Designing a nanobody against an Hpt domain

The target is the histidine phosphotransfer (Hpt) domain of a signal transduction histidine kinase from Desulfoluna. The site is mostly helical, with a short stretch of loop, and mixes acidic, hydrophobic and small polar residues.

Target sequence: MDLKAIGEDLGLEESEFLEIVELFLETAEADITRLKQAIDGHDMQTLTEAAHSLKGSAGNLGFTEIYRLSKEIETAAREHTLDSLGPVLDSIETLKGDIQDALNAKTA

Starting nanobody: QLQLVESGGGLVQAGGSMRLSCAASGTIENVLVGWHRQAPGKQRELVAKIFIGWTRYDDSVKGRFTISRDNTKNTVYLQMNSLKVEDTAVYYCAAIVRAGGRRDYWGQGTQVTVSS

This is the structural model for those sequences.
């Protein structure tokens, strides 16, 4: 994962983008927690809101796979089709971990 | 298509304060937004930028200007304090939207004139 190149596509210096990635990882963790709680509680409004938030932040930062998976969750919430979201969340958490590893490699 | 409209500019005495607004036609919650300015005869320069809770400022305005966002109004603000004559410029709001393909959006600008 090339965080420098992703940030350059936004017109950001690498150091600026790494700070934004740190913020993204914090907000993504909160959104993922909300997704899990909403699925467990069958709270479709919260599920839609958390998926929309994660989709927006990931999409605008260029994390396109998290964007695609978050969009899938948002669609599923609006269609009330929650049965298959476990693997989708697992994939999002794996991708978030990959971003965290890339950030750690740049700031260690 | 996102539209951006700046407002709040005008004439102010040096040492005074002014707040600019950048109203967006759609959500800007997870959008990188910046304030830029262009003084007569100069190139446009970045003043401040915001993404979620992250902010950055040009050194010439640090401690005097504050960028903020109100997501319920889809509006980004630039609070300008301790204004100097060299802050005189047309101020532009800009947004970079990448979800669904990168697009850059600019407002029409609002004039700020600081008199001594």
């Amino acid at each position: 994962m090339d965080l420098k190149a992703i940030g350059e596509d936004l017109g950001l210096e690498e150091s600026e983008f790494l700070e934004i990635v740190e913020l993204f990882l914090e907000t993504a963790e909160a959104d993922i927690t909300r997704l899990k709680q909403a699925i467990d509680g069958h709270d479709m409004q919260t599920l839609t809101e958390a998926a929309h938030s994660l989709k927006g932040s990931a999409g605008n930062l260029g994390f396109t796979e998290i964007y695609r998976l978050s969009k899938e969750i948002e669609t599923a919430a609006r269609e009330h089709t929650l049965d298959s979201l476990g693997p989708v969340l697992d994939s999002i958490e794996t991708l978030k971990g990959d971003i965290q590893d890339a950030l750690n490699a740049k700031t260690a | 298509q996102l539209q951006l409209v700046e407002s709040g500019g005008g004439l102010v005495q040096a040492g005074g304060s002014m707040r600019l607004s950048c109203a967006a036609s759609g959500t800007i919650e997870n959008v990188l937004v910046g304030w830029h300015r262009q003084a007569p005869g100069k190139q446009r320069e970045l003043v401040a930028k915001i993404f979620i809770g992250w902010t950055r400022y040009d050194d010439s305005v640090k401690g005097r200007f504050t960028i903020s966002r109100d997501n319920t109004k889809n509006t980004v603000y630039l609070q300008m304090n301790s204004l100097k004559v060299e802050d005189t410029a047309v101020y532009y709001c800009a947004a970079i939207v990448r979800a669904g393909g990168r697009r850059d959006y600019w407002g029409q600008g609002t004039q700020v004139t600081v008199s001594s």

All structures and changes in binding described here come from computation, not experiment. Residues are numbered sequentially along each chain, without an antibody numbering scheme. Each mutant is built on, and compared with, the best design so far, called the template.

In the starting model, Asn30 of CDR1 lies against target Gly56 and Ser57, and binder Leu32 against target Leu12. In CDR2, Phe51, Ile52 and Trp54 cover target Ile20, Leu23 and Leu61, while binder Lys49 and Arg56 pair with target Glu16 and Glu19, respectively. CDR3 reaches from target Asp9 and Leu10 to Asn60 and Tyr67.

I96R+R98H, in CDR3, is predicted to weaken binding. Binder Arg96 keeps the isoleucine's contact with target Leu10 and adds a hydrogen bond to its backbone. His98 still meets target Leu10 and Asn60, but the salt bridge from Arg98 to target Asp9 is gone. Histidine is shorter and mostly uncharged, so the missing ion pair may outweigh the new bond.

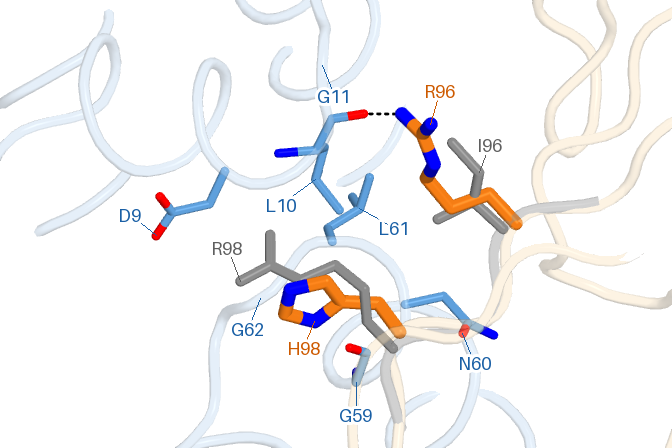
R98H and I96R near target Asp9, Leu10 and Asn60, with old side chains in gray, new ones in orange and target residues in blue. Dashes in these pictures mark polar contacts in a single prediction; the text counts only contacts that most of the models share.

W54K+A99Q gives a large predicted loss. In the template, Trp54 lies on target Glu16, Glu19 and Ile20, and binder Ala99 sits against target Gly59 and Tyr67. The mutant cannot be placed reliably, so its contacts are unknown. Lysine might seem suited to the glutamates, but it lacks the broad face of a ring.

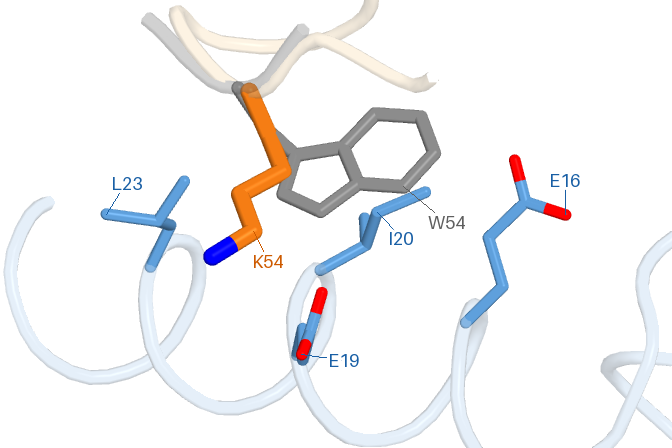
W54K beside target Glu16, Glu19, Ile20 and Leu23.

W54R+I96M+R98Y is predicted to destabilize the complex severely. It replaces the CDR2 tryptophan, the isoleucine on target Leu10 and the arginine paired with target Asp9. No dependable binding geometry emerges, perhaps because two loops are disturbed at once.

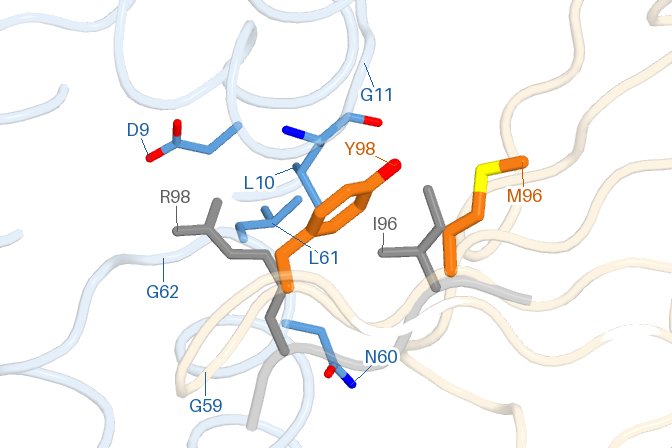
R98Y and I96M near target Asp9, Leu10 and Asn60, with the mutant laid onto the template's pose.

With R56Y+I96L+R98E, predicted binding is greatly impaired. The model is too uncertain to say whether Leu96 still meets target Leu10. However, the arginines that pair with target Glu19 and Asp9 are both removed, and a glutamate at binder position 98 could repel that aspartate.

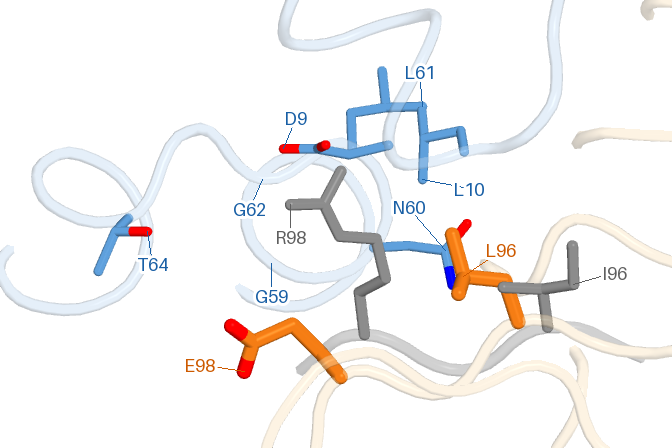
R98E and I96L beside target Asp9, Leu10 and Asn60.

N30Y+F51Y+A99V, one mutation in each CDR, is predicted to improve binding. Where Asn30 hydrogen-bonds to the backbone of target Ser53, binder Tyr30 bonds to the serine's side chain and rests against it, keeping the other contacts. Tyr51 covers target Ile20 and Leu61 as phenylalanine does. Val99 adds packing on target Asn60 in place of alanine's backbone hydrogen bond, and binder Arg98 gains contacts with target Leu61 and Gly62. Fuller coverage of this region of small residues may explain the gain, though no mutation can be credited alone. This mutant becomes the template.

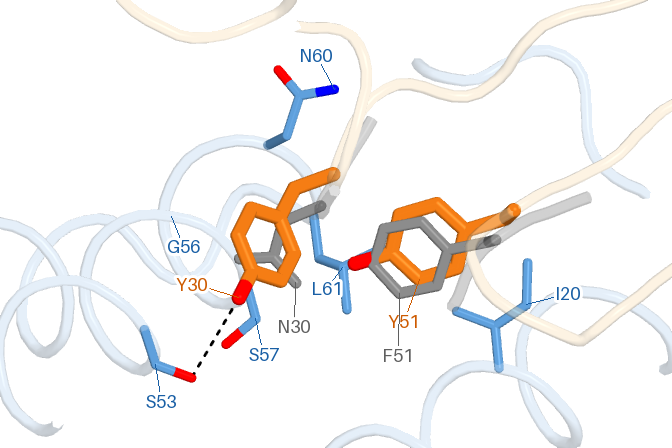
N30Y and F51Y with target Ile20, Ser53, Gly56, Ser57, Asn60 and Leu61.

V31E+V99A brings a predicted loss. Binder position 31 only grazes target Asn60 with either side chain. Ala99 holds none of valine's contacts with target Gly59, Asn60 and Tyr67 steadily, and binder Tyr30 loses its hydrogen bond to target Ser53. This suggests that valine's extra bulk is useful, although the new glutamate may carry its own cost.

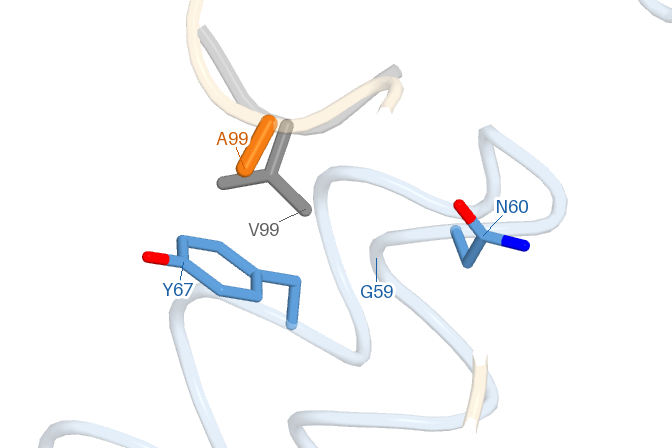
V99A next to target Gly59, Asn60 and Tyr67.

I52M+I96Y is predicted to strengthen binding. The isoleucines pack against target Leu23 and Leu10, whereas Met52 merely brushes target Leu23 and Thr27, and binder Tyr96 brushes target Leu10 and Asn60. Binder Tyr51 now reaches target Leu23, but binder Arg98 loses hydrogen bonds to the target's backbone. These contacts do not readily explain the gain. Both mutations are carried forward.

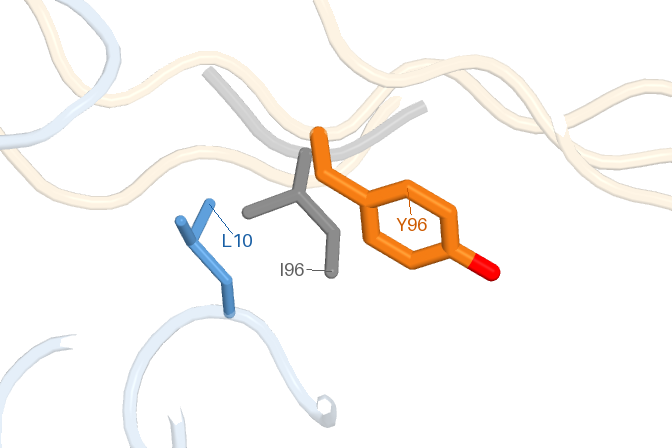
I96Y beside target Leu10.

G53T+R103Q is predicted to stabilize the complex. Position 53 in CDR2 has only marginal contact with target Leu23 before and after, and position 103 in CDR3 has no lasting contact in either form. An effect on loop shape or overall charge is possible, but the interface shows no clear cause. The template takes on both mutations.

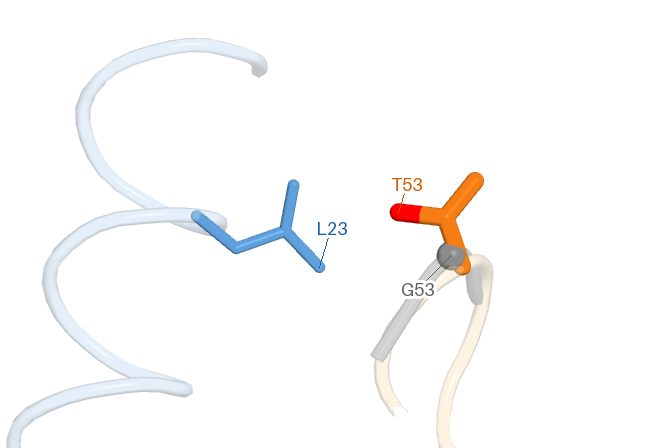
G53T near target Leu23.

For Y51V+W54Y+V99K, the predicted loss is large. Val51 keeps target Ile20 but lacks the ring's reach to target Leu23 and Leu61. Tyr54 stays on the same helix as tryptophan, its hydrogen bond moving from target Glu19 to Glu16. Lys99 retains only target Tyr67. Binder Tyr30 also loses its backbone bond to target Asn60, and binder Arg102 its salt bridge to target Asp9. Thinner packing in two loops is a plausible cause.

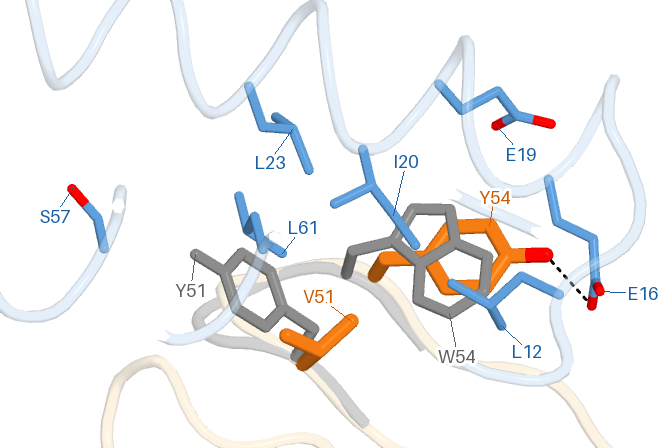
W54Y and Y51V among target Glu16, Glu19, Ile20, Leu23 and Leu61.

Y30H+M52L leaves predicted binding about the same. His30 keeps target Gly56, Ser57 and Asn60 but gives up tyrosine's hold on target Ser53, while binder Leu52 sits more firmly on target Leu23 than methionine does. The effects may cancel, or both may be small. The template is unchanged.

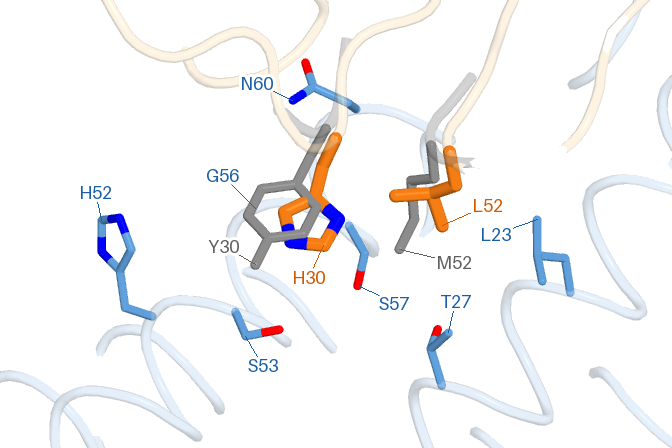
Y30H and M52L with target Leu23, Thr27, Ser53, Gly56 and Ser57.

L32Y+R102W is predicted to impair binding sharply. Tyr32 touches target Leu10 and Leu12, just as leucine does. Trp102 lies against target Asp9 but cannot replace arginine's salt bridge, and binder Arg98 loses its bridge to that aspartate too. Leaving the acid without either partner probably costs more than a new contact between binder Trp54 and target Leu12 returns.

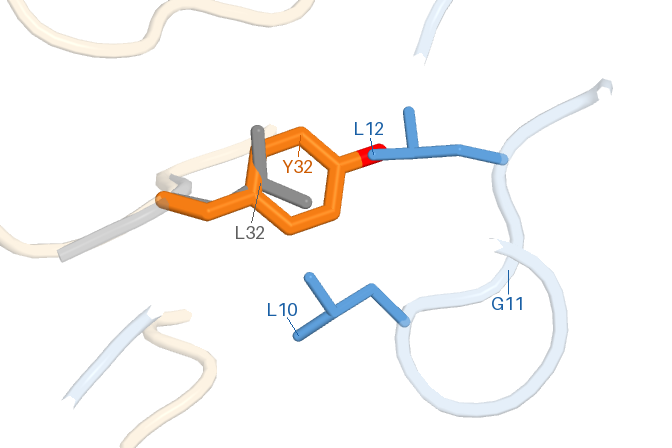
L32Y beside target Leu10, Gly11 and Leu12.

W54F+V97I makes little difference to predicted binding. Phe54 packs along target Glu16, Glu19 and Ile20 without tryptophan's hydrogen bond, which suggests that the ring matters more than the bond. Binder position 97 stays at the fringe of target Asn60. Elsewhere, binder Tyr30 trades target Ser53 and Gly56 for Thr27, and binder Arg98 adds contacts with target Asp9 and Asn60. Neither mutation is kept.

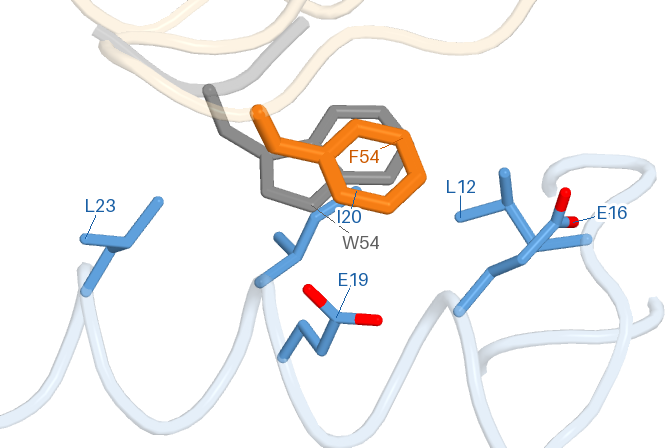
W54F with target Glu16, Glu19 and Ile20.

L32W+K49V+R98Y is predicted to weaken binding greatly. Trp32 extends beyond leucine's contacts to target Ile20, Leu61 and the backbone of Asn60. Yet Val49 loses lysine's hold on target Leu12 and Glu16, binder Tyr98 no longer engages target Asp9, and binder Arg56 parts from target Glu19. The added packing apparently cannot make up for broken salt bridges across the acidic patch.

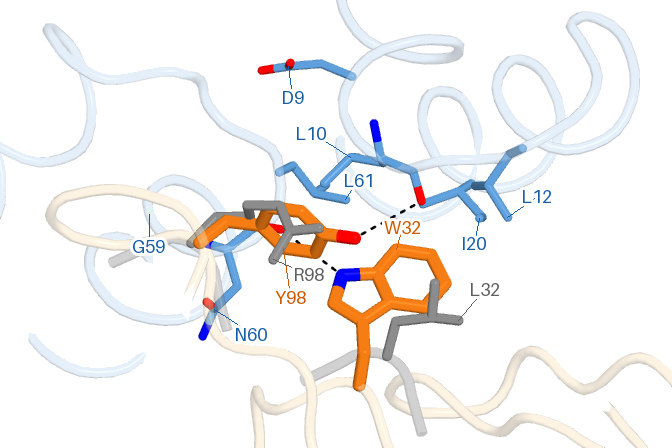
R98Y and L32W among target Asp9, Leu10, Leu12, Ile20 and Asn60.

Y30N+V97D+R98L is predicted to destabilize the complex. Of tyrosine's contacts, Asn30 keeps only target Ser57. Asp97 turns a glancing contact with target Asn60 into a hydrogen bond, and CDR3 gains backbone bonds nearby. Leu98 packs against target Asp9, Leu10 and Gly62, but the salt bridges from binder positions 98 and 102 both vanish. Those losses, with the smaller CDR1 footprint, likely outweigh the new bonds.

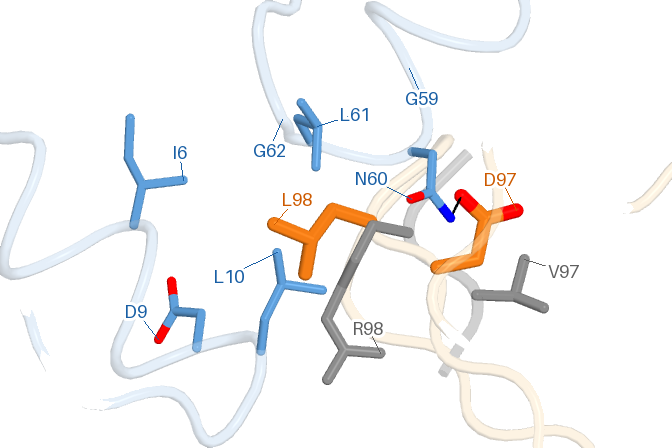
R98L and V97D near target Asp9, Leu10, Asn60 and Gly62.

V31N+W54Y+V99W produces a steep predicted loss. Asn31, like valine, hardly meets the target, and Tyr54 keeps ring packing but lacks the hydrogen bond to target Glu19. Trp99 gains a backbone bond to target Gly59 while losing valine's contact with target Asn60. Binder Arg98 loses hydrogen bonds to target Asp9 and Asn60, and binder Arg102 its salt bridge, so the bulky tryptophan may be displacing CDR3.

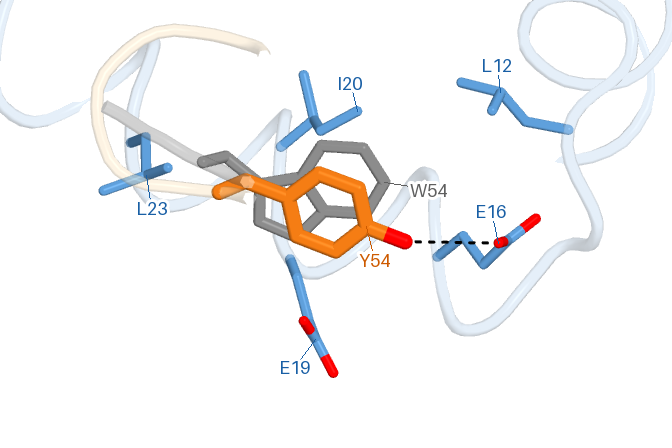
W54Y beside target Glu16, Glu19 and Ile20.

W54K+R98V+R102H is predicted to impair binding severely. No trustworthy model of the complex results, so only the old contacts can guide us. The mutant removes the ring on target Glu16 and Ile20 together with both arginines that pair with target Asp9.

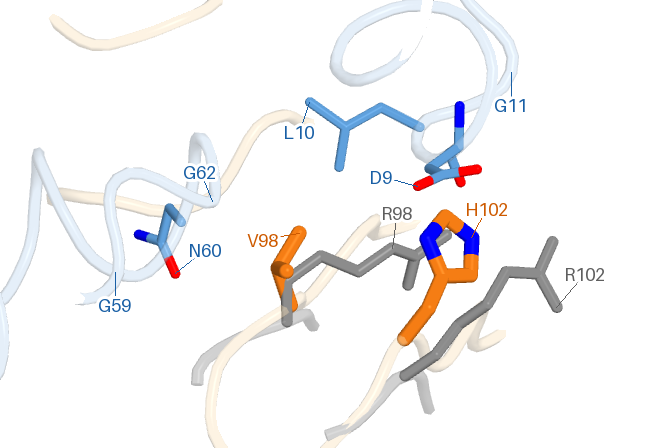
R98V and R102H near target Asp9, Leu10 and Asn60.

The best design overall is N30Y+F51Y+I52M+G53T+I96Y+A99V+R103Q. It is predicted to bind far better than the starting nanobody, and its interface is modelled with confidence.

Final sequence: QLQLVESGGGLVQAGGSMRLSCAASGTIEYVLVGWHRQAPGKQRELVAKIYMTWTRYDDSVKGRFTISRDNTKNTVYLQMNSLKVEDTAVYYCAAYVRVGGRQDYWGQGTQVTVSS

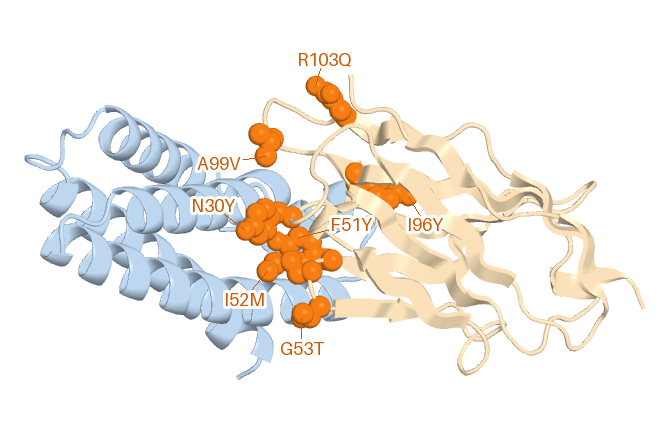
The whole final complex, with the target in pale blue, the binder in pale orange and side chains that differ from the start as orange spheres.

Because every mutant combines mutations, lessons about single positions remain inferences. The predictions favor positive side chains facing the target's acids: binder Arg98 and Arg102 at target Asp9, binder Lys49 at target Glu16, and binder Arg56 at target Glu19. Every mutant that replaces one of these is a predicted loss, even when it adds other contacts.

They also favor aromatic rings at binder position 51, over target Ile20, Leu23 and Leu61, and at position 54, where tryptophan and phenylalanine appear comparable and tyrosine occurs only in large predicted losses. Tyrosine or histidine suits binder position 30, against target Gly56 and Ser57. Leucine suffices at binder position 32, and a compact valine at 99 fits against target Gly59, Asn60 and Tyr67. Binder Met52, Thr53, Tyr96 and Gln103 accompany predicted gains with little or no direct contact. The changes to avoid, on these predictions, are trading salt bridges for bulk, shrinking position 51, putting a positive charge at 54, and placing a long or large side chain at 99.